The target is the bacterial biotin carboxyl carrier protein, the component of acetyl-CoA carboxylase that ferries biotin between active sites. Its binding site combines an exposed strand edge with a largely hydrophobic surface of strands and loops.

Target sequence: MVGTYYGSASPNSDPFVVEGQEVKVGDTLCIIEAMKMMNQIESDKSGRISKILVENGNPVEFDQILFIIE

Starting sequence of the 77-residue minibinder: SSSGSGEISIKKVLRQILDNNVKKYKKKAKEEGGIDEDYIDEVKDELEDLLDKIEDNPGAIKEFIEKPTDFTDEVFS

Predicted starting complex, target first:
Amino acid sequence: MVGTYYGSASPNSDPFVVEGQEVKVGDTLCIIEAMKMMNQIESDKSGRISKILVENGNPVEFDQILFIIE
Amino acid sequence: SSSGSGEISIKKVLRQILDNNVKKYKKKAKEEGGIDEDYIDEVKDELEDLLDKIEDNPGAIKEFIEKPTDFTDEVFS
Repeated sequence: MVGTYYGSASPNSDPFVVEGQEVKVGDTLCIIEAMKMMNQIESDKSGRISKILVENGNPVEFDQILFIIE
Repeated sequence: SSSGSGEISIKKVLRQILDNNVKKYKKKAKEEGGIDEDYIDEVKDELEDLLDKIEDNPGAIKEFIEKPTDFTDEVFS
């Protein structure tokens, strides 16, 4: 386990993105809690979210893929 | 492998987290004057090396997980 994935700004908020949503470089996709900090993760690619491979509150591993953007 | 599709992986995410936190800590260090920016860069380089090492040697992930915590504890605890 490297950290924890959060798909929204808070446990009661709507997710930052959903499958089928278009995103641009710099759009916030999720928060990863690591190093005792909440880190907003931005897309480095423009496109449509084809797949989200993790769920809110799930642990993440180093070789895990989180999003597929097409 | 295709240029037409992109993946957001944990490795890319961890590099982004590292870069963002390094910038934040350097800004704080300049304002408060308590932390050497060169030390922050040295720790960043070590963590980046660990990220690359983990791809080849999964056993190194324990060291990477513990090292970022030690860094934040040493700098801000």

A short binder strand pairs with the target backbone at Leu66 and Phe67. The binder's first helix lies across target Val2, Ile32 and Ile41, its second meets target Phe62, and its third reaches target Val2, Met35 and Lys36. All structures and outcomes here are computed predictions, not measurements. Each variant is made by mutating the best binder so far, called the incumbent.

The first variant combines I8L, I10V and T69I. Binder Ile8, on the strand, touches target Phe67 and Ile69. Binder Ile10, in the first helix, nestles among target Val2, Val60, Glu61, Phe62, Gln64 and Leu66, while binder Thr69, in the third, meets target Lys36. With these mutations, the binder is predicted to grip the target better, and it becomes the incumbent. Leu8 keeps the strand pairing but leaves target Ile69, and Val10 retains its predecessor's partners. The new Ile69 reaches target Met35 and Met37, while binder Pro68 loses Met35. Hydrophobic contact with the methionines may help, but no single mutation can be credited.

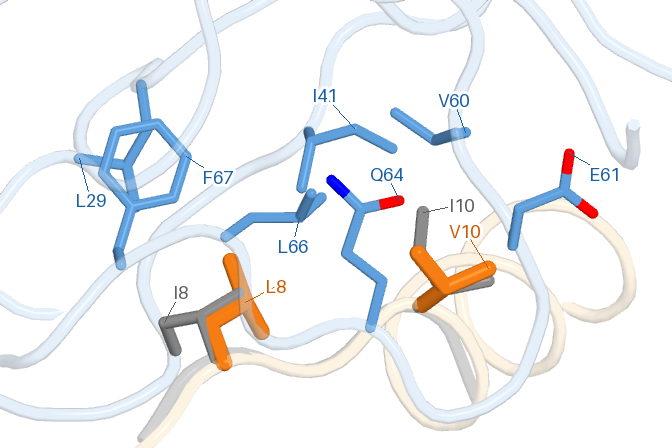
I10V and I8L, with old side chains in gray, new ones in orange, and target residues including Val60, Leu66 and Phe67 in blue. Only one of the repeated predictions is pictured each time, with dashes for its possible hydrogen bonds; only those that persist from model to model count as bonds in the text.

P68M replaces that third-helix proline, which now has no stable partner on the target. Introduced into the binder, it improves predicted affinity and is carried forward. Met68 lies against target Met35, although binder Ile69 loses target Met37. A flexible, nonpolar side chain probably suits the target methionine, and removing proline may also ease the helix.

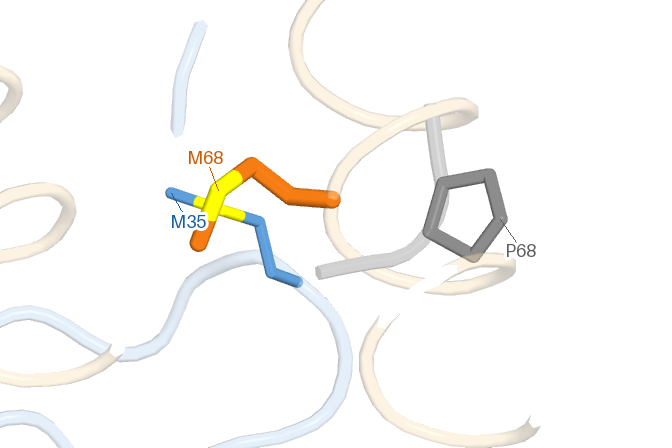
P68M beside target Met35, with the old binder superimposed on the new pose.

The next variant carries L8F, L14F and I17L. Binder Leu8 touches target Phe67; in the binder's first helix, Leu14 meets target Val2 and Phe62, and Ile17 meets target Met35, Asn39 and Ile41. This variant is modelled as a weaker binder than the incumbent and is set aside. Phe8 reaches further, to target Leu29, Ile41, Asp44 and Ile69, and Phe14 keeps the same partners. Leu17, however, only grazes target Asn39, and binder Val10 loses target Val2. Losses along the helix may outweigh the added contact at the strand.

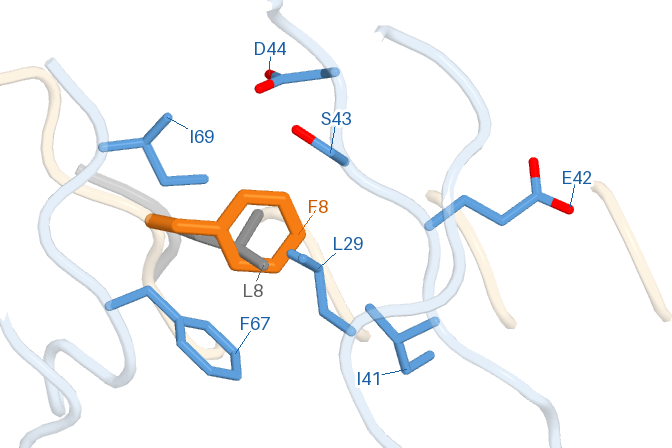
L8F among target Leu29, Ile41, Asp44, Phe67 and Ile69.

I17Q changes only the isoleucine that spans target Met35, Asn39 and Ile41. Predicted affinity falls far below that of the incumbent, which stays. The variant cannot be placed reliably on the target, so its contacts are unknown. A plausible explanation is that glutamine's amide gives up water to enter a mostly nonpolar site and gains little in return.

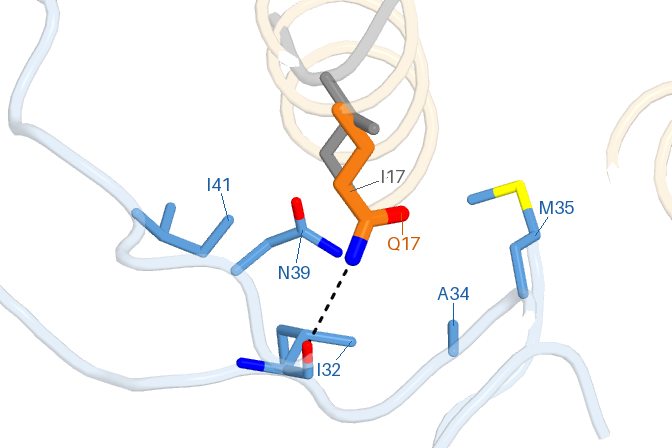
I17Q with target Ile32, Met35, Asn39 and Ile41.

E7S shortens a binder strand residue that rests against target Ile65. Judged against the incumbent, it confers essentially no change in computed binding and is not adopted. Ser7 still touches the same isoleucine, suggesting that neither the length nor the charge of glutamate matters much here.

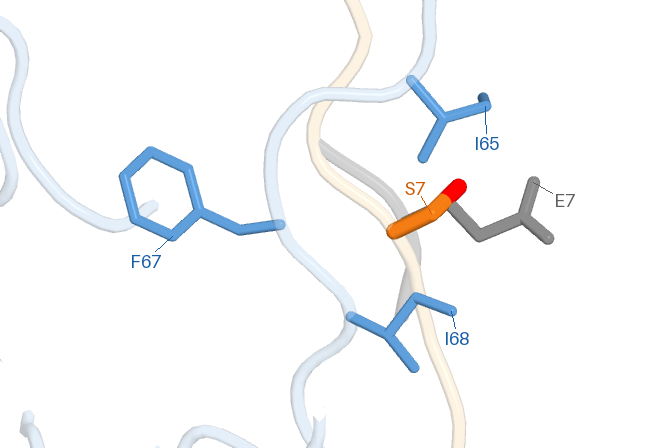
E7S near target Ile65, Phe67 and Ile68.

I17G and M68I come together, altering binder Ile17, which contacts target Met35, Asn39 and Ile41, and binder Met68, which also contacts Met35. In this variant the predicted interaction is greatly weakened, and the incumbent stands. No dependable bound arrangement emerges. Glycine removes the side chain and tends to destabilize helices, so the result fits a need for hydrophobic bulk at position 17, although M68I may contribute.

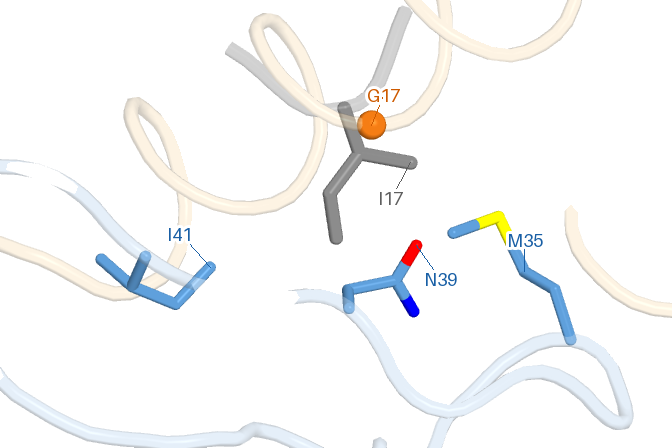
I17G with target Met35, Asn39 and Ile41.

S9Q lengthens a strand serine that only brushes target Gln64, Ile65 and Leu66. With S9Q, the binder is expected to grip the target less well, so serine stays. Gln9 settles against target Ile65 and hydrogen bonds appear elsewhere, but binder Val13 loses target Ile32. The new contacts may come at the expense of the first helix's fit.

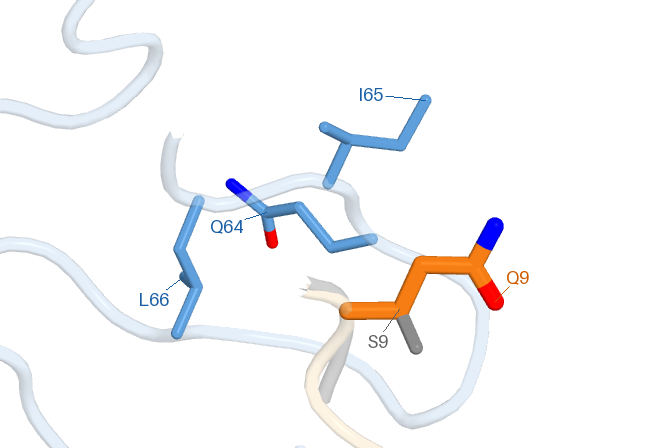
S9Q beside target Gln64, Ile65 and Leu66.

I61L alters a third-helix residue in contact with target Val2. The mutation gives an improved computed affinity and joins the incumbent. Leu61 touches the same valine, so the contacts do not explain the gain. Leucine's different branching or its greater preference for helices may be responsible.

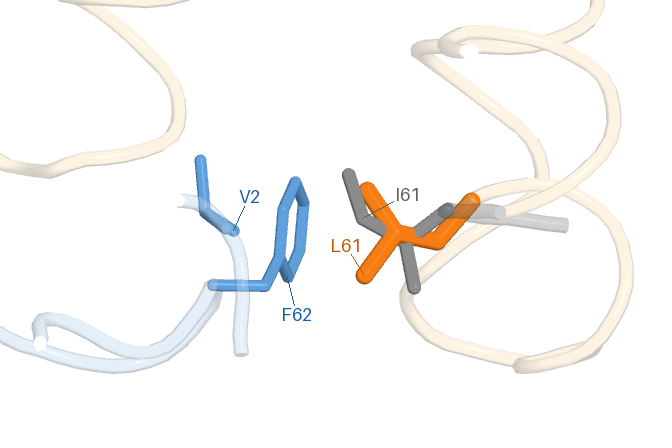
I61L near target Val2 and Phe62.

S5A, L51Y and I65F change binder Ser5, a loop residue grazing target Lys45; binder Leu51, in the second helix, grazing target Phe62; and binder Ile65, in the third helix, against target Met35. This variant is about equal to the incumbent in predicted binding and is not kept. Ala5 makes only glancing contacts, Tyr51 makes no lasting one, and Phe65 touches target Val2 as well as Met35. The mutations may each matter little, or their effects may cancel.

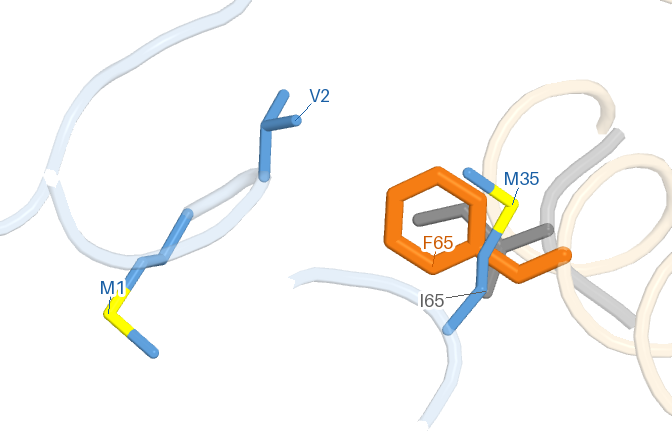
I65F with target Met1, Val2 and Met35.

V10Q and I65R replace binder Val10, in the pocket lined by target Val2, Val60, Phe62 and Leu66, and binder Ile65, against target Met35. Modelled affinity is sharply diminished, and both are discarded. Gln10 keeps the backbone hydrogen bond to target Gln64 but no longer packs against that residue or Leu66. Arg65 merely skims target Met1 and Met35. A long polar side chain probably fits the pocket poorly, though the arginine could share the blame.

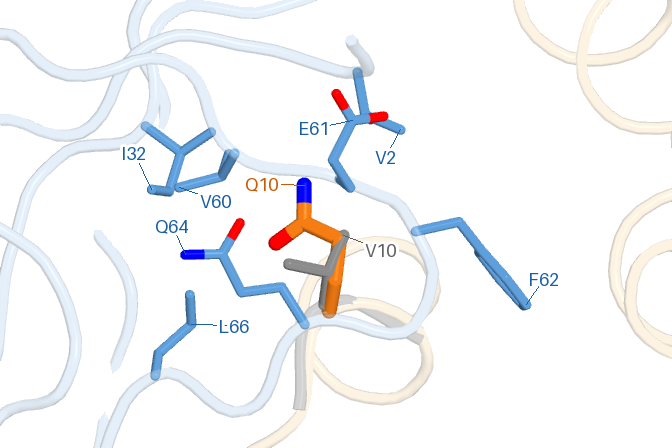
V10Q among target Val2, Val60, Phe62, Gln64 and Leu66.

S9K returns to the binder serine lying lightly against target Gln64, Ile65 and Leu66. Compared with the incumbent, it confers diminished predicted binding and is dropped. Lys9 rests on target Ile65, and no lost contact accounts for the decline. Since glutamine fares similarly, long polar side chains seem unsuited here, perhaps because restraining them costs more than the contact repays.

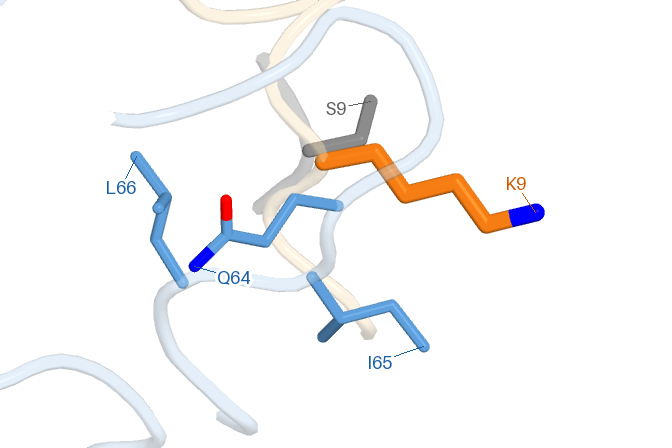
S9K beside target Gln64, Ile65 and Leu66.

I65E and T72A both lie in the binder's third helix, where Ile65 touches target Met35 and Thr72 has no regular target partner. In this variant the modelled interaction is strengthened, making it the new incumbent. Glu65 still lies against Met35, Ala72 stays clear of the target, and binder Asn21 loses target Met37. These contacts offer no clear explanation. Glutamate's methylene groups may preserve the packing, while both new residues favor a helix more than the β-branched ones they replace.

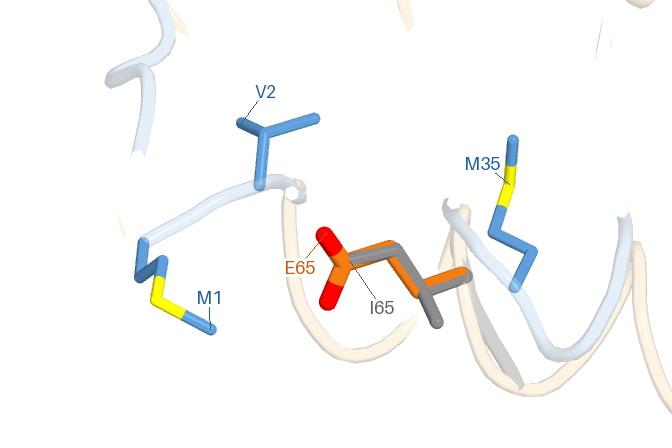
I65E near target Met1, Val2 and Met35.

V10A, L14Y and I69Y alter binder Val10 in its pocket, binder Leu14 against target Val2 and Phe62, and binder Ile69, now against target Met35 and Lys36. With these mutations the predicted grip is far worse, and the incumbent remains. Ala10 keeps its backbone hydrogen bond but packs only against target Phe62. Tyr14 adds a hydrogen bond to the backbone of target Val2. Tyr69 keeps target Lys36 but loses Met35, which also slips away from binder Ile17 and Glu65. An underfilled pocket and an uncovered methionine probably cost more than the new bond supplies.

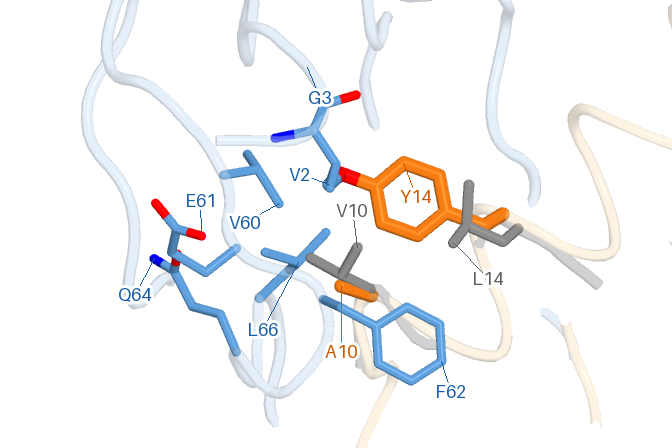
V10A and L14Y with target Val2, Val60, Phe62, Gln64 and Leu66.

S9T, I54V and E55D change binder Ser9, loosely beside target Ile65, and the second-helix residues Ile54 and Glu55, both touching target Phe62. Introduced together, they leave predicted affinity about the same and are not carried forward. Thr9 contacts target Ile65, and Val54 keeps Phe62. Asp55 leaves that ring and sits near the like charge of target Asp63, while binder Leu61 gains contact with the ring. Small gains and losses may balance.

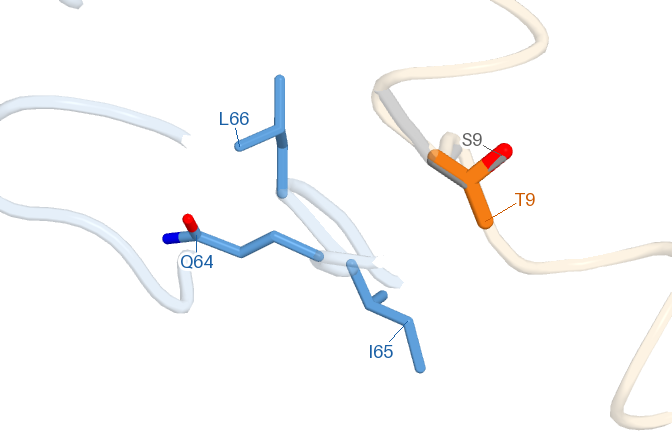
S9T beside target Gln64, Ile65 and Leu66.

G6I, V10T and L51M replace binder Gly6, a loop residue whose backbone bonds to target Ile69; binder Val10 in the pocket; and binder Leu51, at the fringe of target Phe62. This variant is predicted to be a much weaker binder than the incumbent and is rejected. Ile6 keeps the backbone bond and touches target Lys45, while Met51 has no persistent contact. Thr10 adds hydrogen bonds to the backbone of target Glu61 and Gln64 but loses packing against Val60, Gln64 and Leu66. Binder Glu55 also approaches target Asp63. Threonine is about the size of valine, so polarity in the pocket is a likely cause, though it is not isolated.

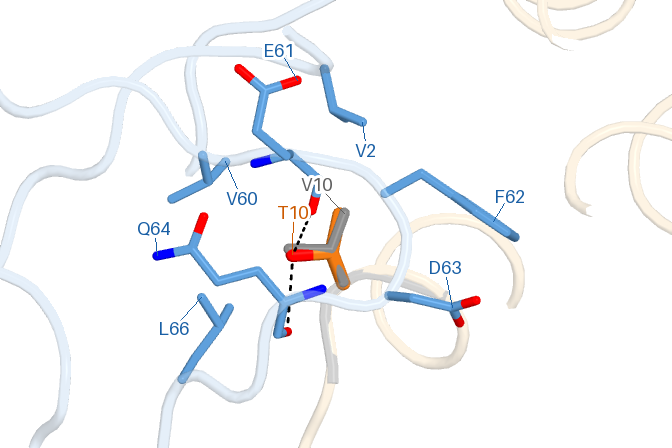
V10T among target Val60, Glu61, Phe62, Gln64 and Leu66.

E65W replaces the binder glutamate lying against target Met35. Computed affinity drops far below that of the incumbent, so Glu65 stays. Trp65 touches target Ala34 and Met35, but binder Ile17 and Phe64 both lose that methionine, and binder Ile69 loses target Lys36. The large indole appears to make its own contacts by displacing those of its neighbors.

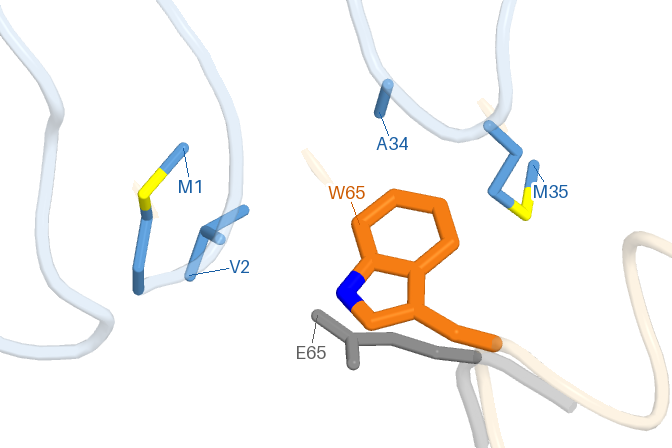
E65W with target Met1, Val2, Ala34 and Met35.

The best design overall carries I8L, I10V, I61L, I65E, P68M, T69I and T72A. It is predicted to bind far better than the starting design, and its interface is modelled with confidence.

Final sequence: SSSGSGELSVKKVLRQILDNNVKKYKKKAKEEGGIDEDYIDEVKDELEDLLDKIEDNPGALKEFEEKMIDFADEVFS

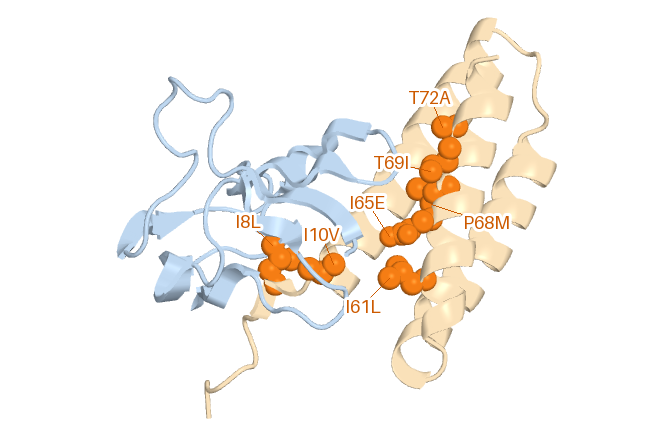
The final complex, with the target in pale blue, the binder in pale orange and side chains that differ from the start as orange spheres.

The predictions favor a binder that joins backbone pairing to closely fitted nonpolar side chains. Binder Gly6 and Leu8 hydrogen-bond along the target strand at Leu66, Phe67 and Ile69. Position 10 suits a branched hydrophobic residue such as valine, reaching target Val60 and Leu66, and position 17 suits isoleucine, bridging target Met35 and Ile41. Binder Leu14, Ile54 and Leu61 supply aliphatic cover for target Val2 and Phe62. Binder Phe64, Glu65, Met68 and Ile69 gather around target Met35. Only Met68 and Leu61 show a predicted benefit as single mutations.

The predictions disfavor glutamine at binder position 17, long polar side chains at position 9 and tryptophan at position 65. Polar or undersized residues at position 10 also look unfavorable, although they appear only alongside other mutations. An added contact or hydrogen bond seems worth little when it loosens the packing in that pocket or around target Met35.